The starting design is a 71-residue minibinder against the putative alkylated DNA repair protein alkB.

Target: MYAVCMFQKSLKHRRVKHFGYEFHYENNTVDKDKPLPGGLPDICNSILEKWLKEGYIKHKPDQLTINQYEPGHGIPAHIDTHSAFEDEIISLSLGSEIVMDFKHPEGVTVQVMLPRRSLLVMTGESRYLWTHGYVL

Starting binder: MIDEVVEVEEDENGEPVIIRARINGVLIIIDLRLPYADLPAVFDDEDEDVSRIARRVGEENNVILELRRRR

Predicted complex (target, then binder):
Amino acid sequence: MYAVCMFQKSLKHRRVKHFGYEFHYENNTVDKDKPLPGGLPDICNSILEKWLKEGYIKHKPDQLTINQYEPGHGIPAHIDTHSAFEDEIISLSLGSEIVMDFKHPEGVTVQVMLPRRSLLVMTGESRYLWTHGYVL
Amino acid sequence: MIDEVVEVEEDENGEPVIIRARINGVLIIIDLRLPYADLPAVFDDEDEDVSRIARRVGEENNVILELRRRR
């Protein structure tokens, strides 16, 4: 069984799996009235409760997207949709280190190397002003 | 490259478990308590050959989790 490759979706150069709510890339929306069965994986709920208690995040996420990219691919610079998601966007790097590119509208680029097991919480300017993307 | 280590939390044995660091002006949290091994279960490993390949790829591969709260 080739569940990872077949299970949810194959997008160009990546595999995607959603928990909690499906994110629709064609129009950048989440259907609030159609939660996915089972919610977030139990391990995610345990970790999120710890992060909330420790103050690293302020609101518990209810949507998870797992992306697995082909080598040399990633996501171009973007801002996560305002209408679909609240202020805190959390990126978790578990497989290998990545370099996330932040781009300011005035042209400045900042590269952030995210080690394995790193939590990045994007709020404020990093969430709404700087675009972010990466190539893996 | 880490510009600055802001805070390190340690366990009872003095081993780091949480590192708050600044990398190129961005504050990140490195949580060494995160279990790497639990993620393979998310990608269904009913086929052992596929699971073995997925674990090896996961160690060298480009897996990013995005956690968000819907409005």
């Amino acid at each position: 069984m080739y569940a990872v490759c077949m299970f949810q979706k194959s997008l160009k150069h990546r595999r995607v799996k959603h928990f909690g709510y499906e994110f629709h890339y064609e129009n950048n929306t989440v259907d609030k009235d159609k939660p996915l069965p089972g919610g977030l994986p139990d391990i995610c709920n345990s970790i999120l409760e710890k992060w909330l208690k420790e103050g690293y995040i302020k609101h518990k996420p209810d949507q998870l997207t797992i992306n697995q990219y082909e080598p040399g691919h990633g996501i171009p610079a973007h801002i996560d949709t305002h209408s679909a998601f609240e202020d805190e966007i959390i990126s978790l790097s578990l497989g290998s280190e990545i370099v996330m590119d932040f781009k300011h509208p005035e042209g400045v680029t900042v590269q952030v190397m995210l080690p394995r097991r790193s939590l990045l919480v994007m709020t404020g300017e990093s969430r709404y002003l700087w675009t972010h993307g990466y190539v893996l | 490259m880490i510009d600055e280590v802001v805070e390190v939390e340690e366990d009872e044995n003095g081993e780091p478990v949480i590192i708050r660091a600044r990398i190129n002006g961005v504050l990140i949290i490195i949580d060494l308590r995160l279990p790497y091994a639990d993620l393979p279960a998310v990608f269904d490993d009913e086929d052992e050959d596929v699971s073995r390949i997925a674990r090896r790829v996961g160690e060298e591969n480009n897996v990013i989790l995005e956690l968000r709260r819907r409005r």

The binder's last strand, I64 to R68, pairs with target strand D62 to N67 and also bonds to the backbone of target I90 and L92. Its L65 and L67 lie among hydrophobic side chains, while the arginine tail, R68 to R71, reaches target D62, D80, E86 and D87. Binder I29 and D31 pair with target L119 and R117. All structures here, and every rise or fall in binding, come from computation and have not been checked by measurement.

Mutations are always in the binder. Each mutant is compared with the reference, the best design so far.

## Mutant 1: positions 33, 42, 61, 62

R33L, V42N, N61S and N62S leave predicted affinity about the same. L33 gives up a salt bridge to target E54, while S61 and S62 add hydrogen bonds to target S96, and S61 another to Q68. Position 42 has no lasting contact either way. The polar gains and losses may cancel.

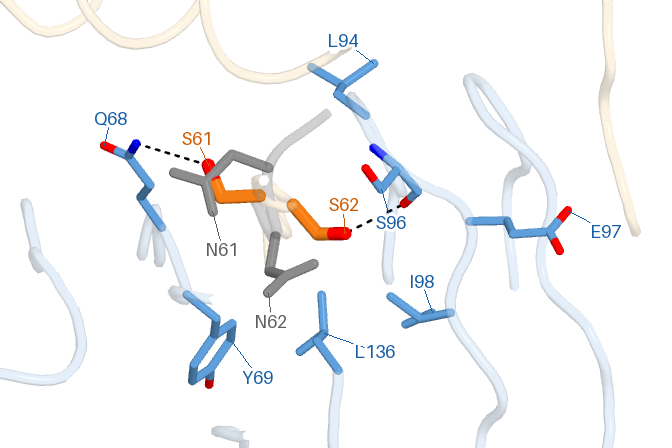
N61S and N62S near target Q68, Y69 and S96, with old side chains gray, new ones orange and target residues blue. Throughout, dashed lines are the polar contacts of just the one model drawn; the discussion ignores those that don't recur across predictions.

## Mutant 2: positions 15, 36, 40

With E15N, Y36E and P40I, predicted affinity rises sharply. E36 keeps the tyrosine's contact with target L94 and adds salt bridges to R116 and R117 and a hydrogen bond to the G95 backbone. I40 also reaches target L94, where proline made no contact; position 15 stays off the interface. An acid beside the arginines and extra hydrophobic cover are both plausible causes. This mutant becomes the reference.

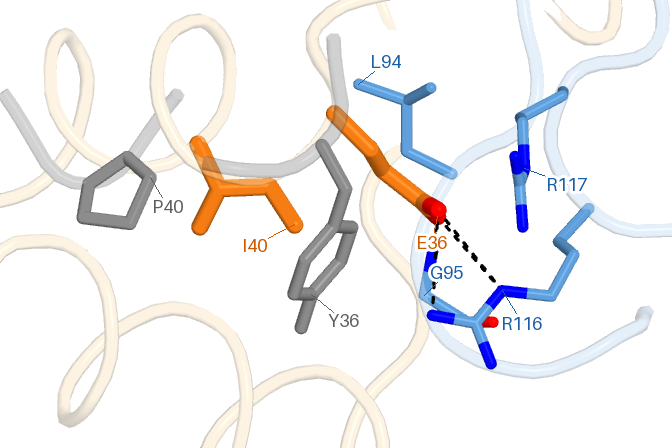
Y36E and P40I with target L94, G95, R116 and R117.

## Mutant 3: positions 62, 68, 70

Predicted affinity falls with N62Q, R68W and R70W. Q62 adds a hydrogen bond to the target E97 backbone. The tryptophans keep their backbone bonds and lie against target F85, but lose the salt bridges from R68 to target D80 and from R70 to target D62. Aromatic bulk seems a poor substitute for charge on this acidic surface.

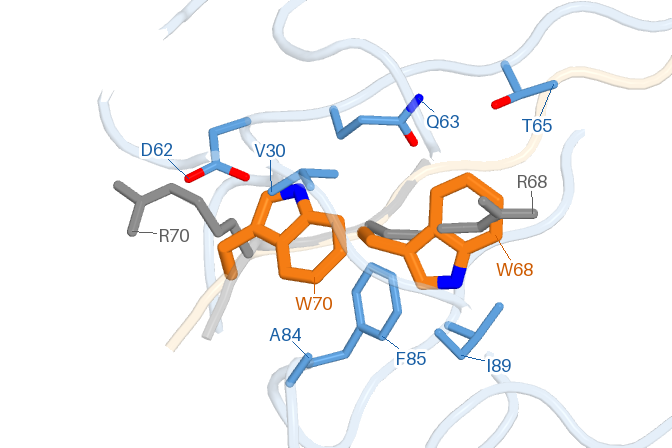
R68W and R70W with target D62, Q63, T65 and F85.

## Mutant 4: positions 23, 43, 68, 71

I23L, F43K, R68M and R71L bring a large fall in predicted affinity. The mutant cannot be placed reliably, so its contacts are unknown. In the reference, I23 touches target V112 and P115, F43 lies against I66 and its neighbors, and R68 and R71 pair with target D80 and D87. Removing both tail charges while charging a hydrophobic site may be too much.

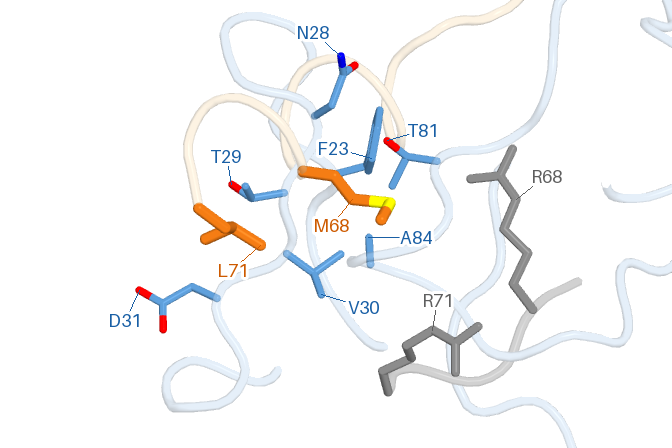
R68M and R71L, with the mutant laid onto the reference pose, near target F23, V30, T81 and A84.

## Mutant 5: positions 29, 31

I29V with D31G makes no appreciable difference to predicted affinity. The binder shifts, and both positions let go of the target, ending their backbone pairing with L119 and R117. Binder D38 instead bonds to target T123 and S126, which may compensate.

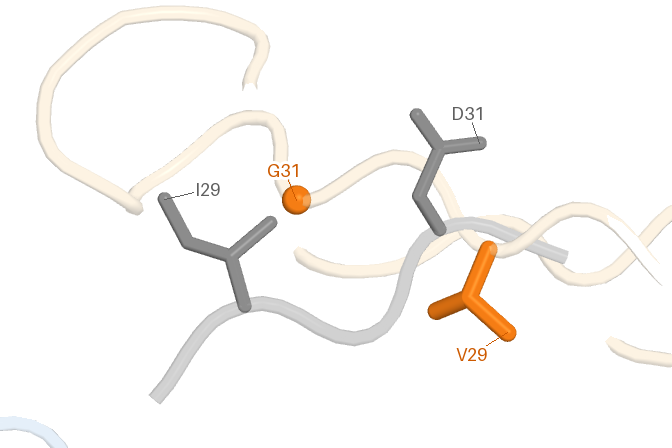
I29V and D31G, with the old binder laid onto the new pose and no target residue close enough to draw.

## Mutant 6: positions 32, 43

For L32A and F43Y, predicted affinity falls. A32 loses a backbone hydrogen bond to target R117. Y43 stays beside target I66 and Q68, bonding to the R15 and V16 backbone instead of K17. Binder D31 also loses its bond to target W51, so the cost may lie in a loosened loop as much as in the added hydroxyl.

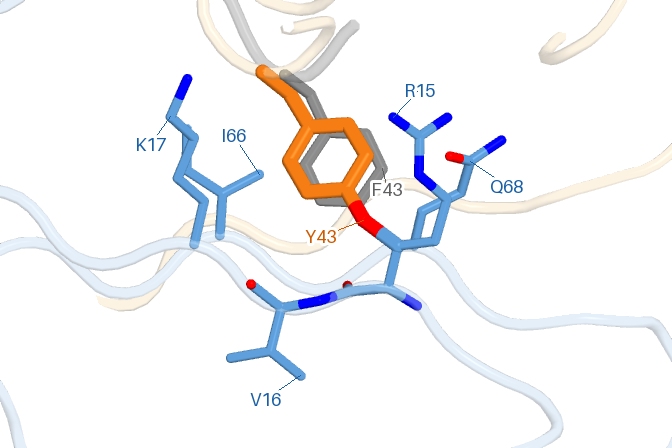
F43Y with target R15, V16, K17, I66 and Q68.

## Mutant 7: positions 39, 43, 67

Predicted affinity falls steeply with L39Y, F43E and L67F. Y39 leaves the hydrophobic patch of target I43, I47 and L94, and E43 leaves target I66. F67 stays in the leucine's pocket and additionally reaches target C44 and W51. The two lost hydrophobic anchors are the likelier cause, although crowding by F67 is possible.

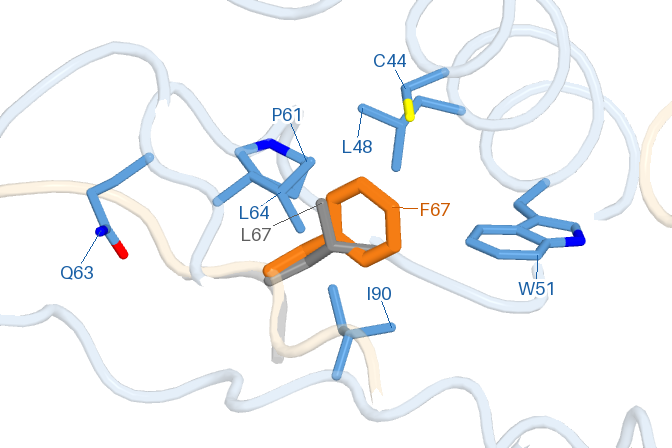
L67F among target C44, L48, W51, P61, L64 and I90.

## Mutant 8: positions 27, 70

Predicted affinity holds level with L27R and R70A. Position 27 only grazes target L120 in either form. A70 loses the salt bridge to target D62 and the reach to V30 and K32, yet keeps its backbone bond to D62. The R70 side chain therefore looks dispensable despite its contacts.

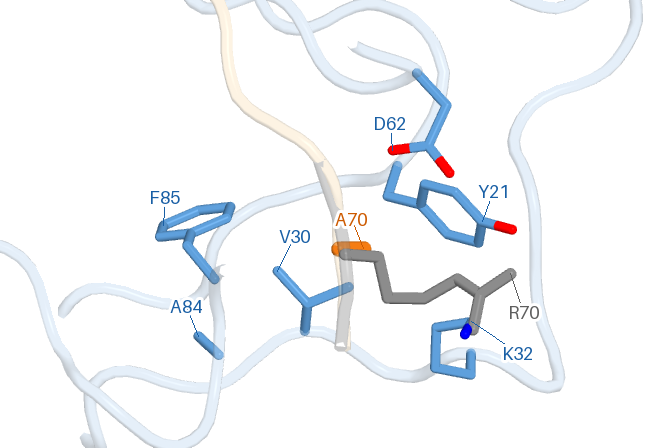
R70A with target Y21, V30, K32 and D62.

## Mutant 9: positions 29, 35, 45

The combination I29L, P35K and D45F makes predicted affinity fall. In a shifted pose, L29 no longer pairs with target L119, and K35 loses the proline's contact with target I43 and I47. F45 trades a salt bridge to target K17 for contact with W51 and R117, apparently too little in return.

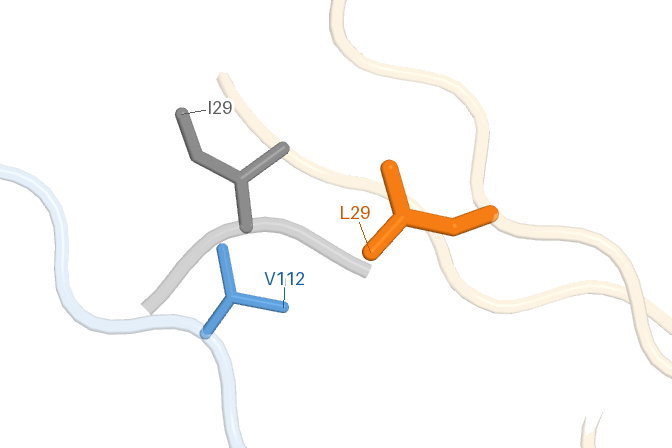
I29L near target V112, with the old binder laid onto the new pose.

## Mutant 10: positions 62, 68, 69

N62D, R68K and R69K leave predicted affinity essentially unchanged. K68 preserves the salt bridge to target D80, suggesting that positive charge matters more here than arginine itself. K69 loses the salt bridge to target E86 but keeps the backbone bond. D62 exchanges backbone pairing with target Y69 for a hydrogen bond to S96.

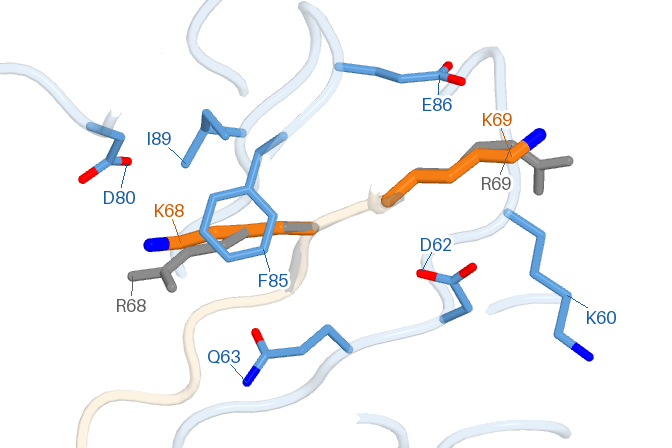
R68K and R69K with target D62, D80, F85 and E86.

## Mutant 11: positions 33, 34, 45, 62

Predicted affinity falls when R33D, L34W, D45L and N62Q are combined. D33 removes a like-charge approach to target K50, but the pose shifts and W34 makes none of the leucine's contacts with target I47, W51, L92 and R117. Tryptophan may be too large for that site. L45 loses the salt bridge to target K17 and settles by R117 and L119; Q62 still pairs with target Y69.

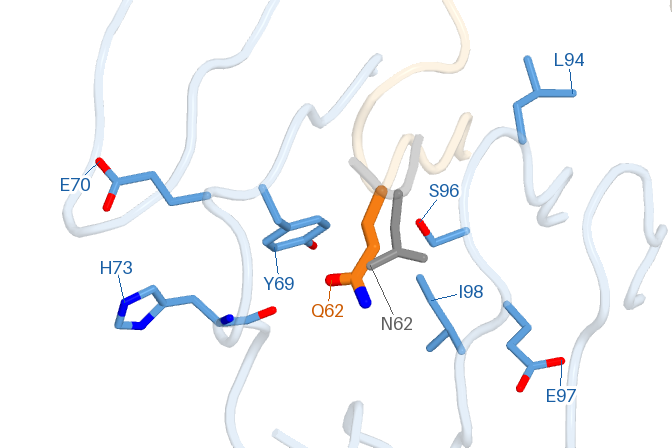
N62Q with target Y69, S96, E97 and I98.

## Mutant 12: positions 34, 35

With L34E and P35L, predicted affinity rises. The binder moves, carrying this loop away from target I43 and I47. E34 forms a backbone bond with target E125 despite their like charges, and L35 bonds to S126 while resting against F102 and W130. Leucine suits that aromatic patch, though the whole rearrangement may contribute. Both mutations enter the reference.

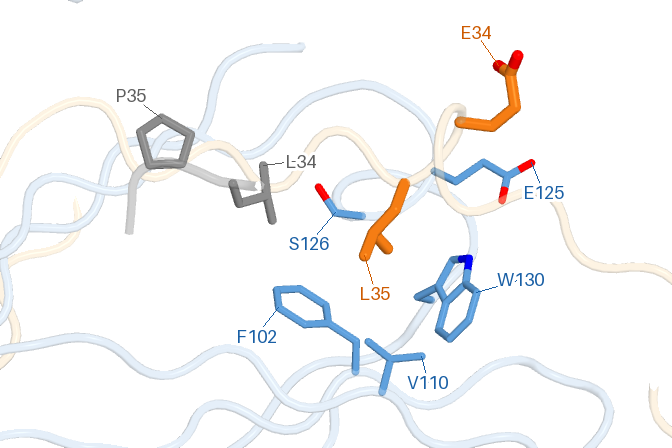
L34E and P35L with target F102, E125, S126 and W130, the old binder laid onto the new pose.

## Mutant 13: positions 34, 35, 41, 66

E34H, L35Y, A41S and E66K cause predicted affinity to fall. H34 and Y35 retain their backbone bonds, Y35 still meets target F102 and W130, and S41 loses contact with target Y56. Like-charge approaches to target E125 and D80 disappear, and K66 even forms a salt bridge to D80. These contacts do not explain the fall.

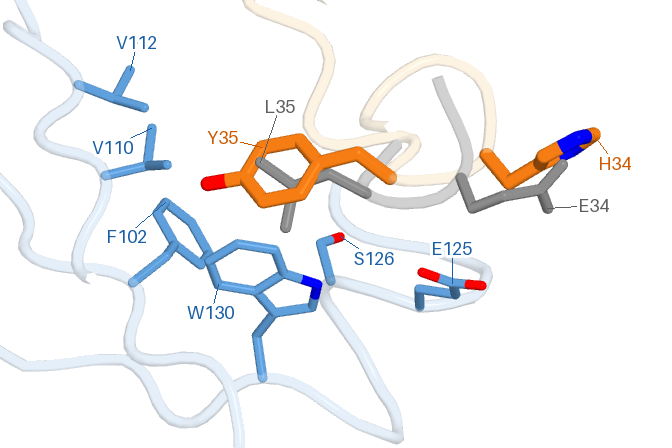
E34H and L35Y with target F102, E125, S126 and W130.

## Mutant 14: positions 34, 35, 65

A large fall in predicted affinity follows E34K, L35K and L65R. The loop loses its backbone bonds to target E125 and S126, and K34 now occupies the patch at F102 and W130. R65 keeps its backbone bond to target L92 but sits against I66 and L94. Placing charges against these nonpolar surfaces is probably costly.

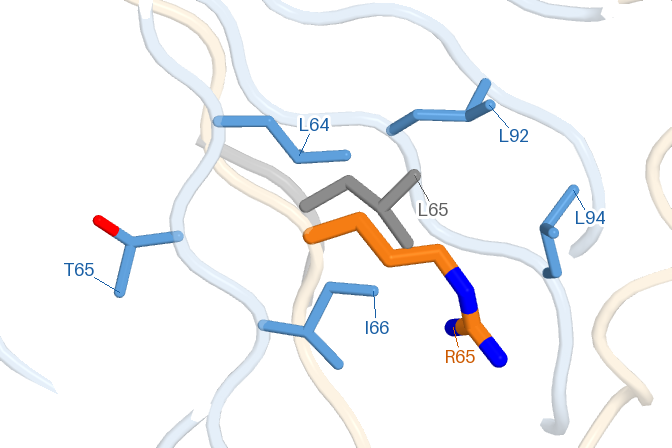
L65R with target L64, I66, L92 and L94.

## Mutant 15: positions 32, 39, 52

With L32M, L39M and R52A, predicted affinity falls sharply. M32 loses the leucine's hold on target V110 and W130, and binder E34 stops pairing with target E125. M39 moves from target S118 to Y56 and V121, while A52 still touches target I43. Release of the loop may account for the loss.

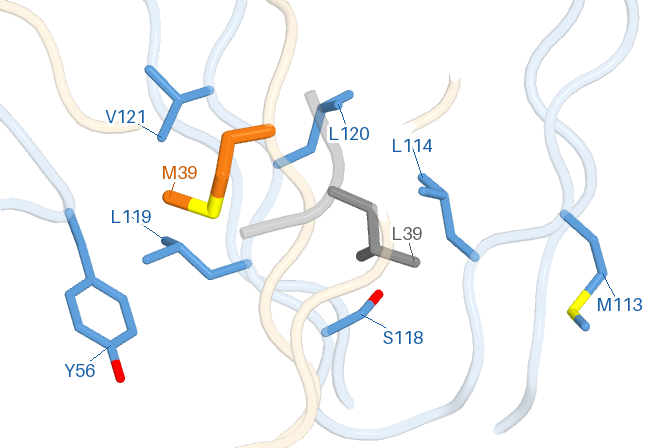
L39M with target Y56, S118 and V121.

## Mutant 16: positions 20, 23, 34, 35

Predicted affinity rises with R20Y, I23T, E34L and L35P. The restored L34 now lies against target F102, V110 and W130, with P35 beside E125 and W130. This keeps the aromatic patch covered and removes the acid next to target E125, which may outweigh the lost backbone bonds. Y20 makes no lasting contact, and T23 leaves target E106 and only brushes Y56. This mutant becomes the reference.

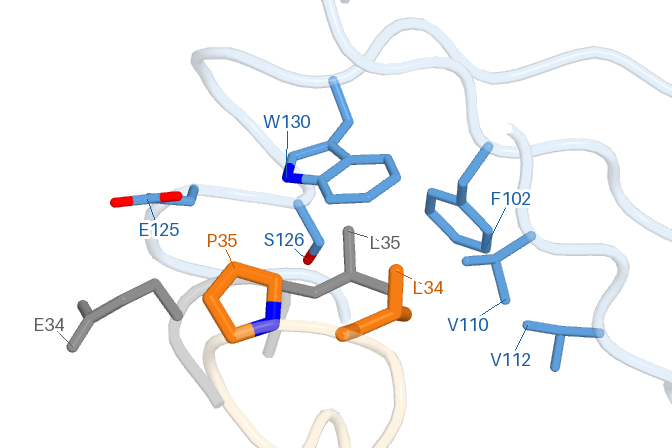
E34L and L35P with target F102, V110, E125 and W130.

## Mutant 17: positions 35, 39, 65, 71

P35R, L39V, L65Y and R71P make predicted affinity fall. R35 swaps target E125 for H104, V39 loses contact with target Y56, and Y65 reaches target C44. P71 loses the salt bridge to target D87 and hydrogen bonds to H82, A84, F85 and Y128. That lost network is a likely contributor, though it is not tested alone.

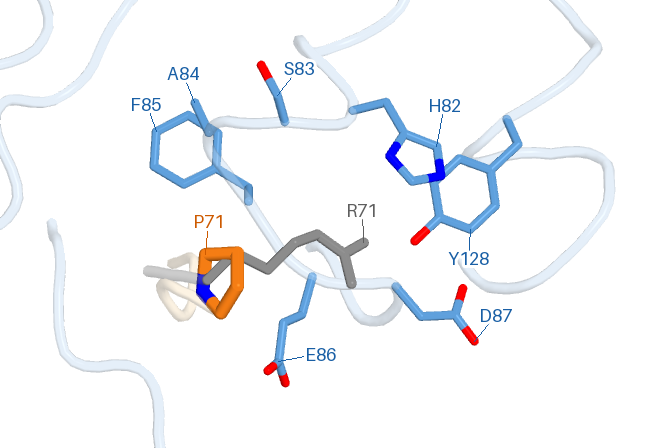
R71P with target H82, A84, F85, D87 and Y128.

## What the target favors

The best design overall is mutant 16, with far higher predicted affinity than the start and a confidently modelled interface. It carries E15N, R20Y, I23T, Y36E and P40I.

Final binder: MIDEVVEVEEDENGNPVIIYARTNGVLIIIDLRLPEADLIAVFDDEDEDVSRIARRVGEENNVILELRRRR

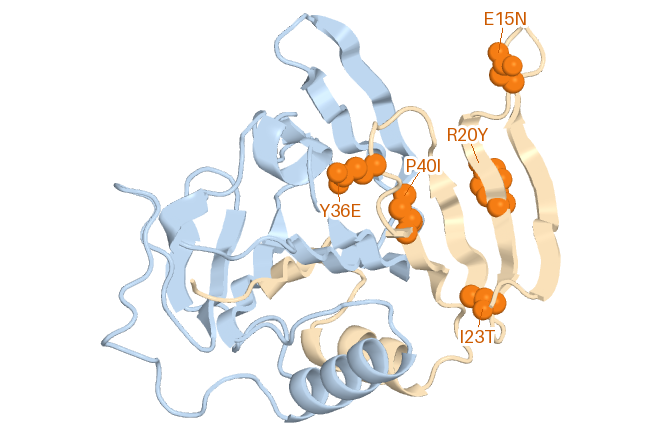
The final complex, with the target pale blue, the binder pale orange and side chains that differ from the start as orange spheres.

The predictions favor a binder that pairs along target strands. Binder I64 to R68 follows target D62 to N67, with leucines at 65 and 67 against the hydrophobic surface around target L64, I90 and L92. In the final pose, binder L39, A41 and F43 also pair with target V121, L119 and R117, and F43 covers target W51 and Y56. Binder L34 and P35 supply nonpolar cover around target F102, V110 and W130.

Charge is favored where it has a partner: arginine or lysine at binder 68 for target D80, arginine at 71 for target D87, and acids facing target R116 and R117. Binder D45 and E59 provide those acids in the final pose, E36 having moved to target G124. Binder positions 62, 69 and 70 tolerate some substitutions.

The predictions argue against removing the charge at binder 68 or 71, placing charges at 43 or 65, putting lysine or arginine at 35, and replacing L32 or L39. Each warning comes from combined mutations, so it applies less certainly to any single change.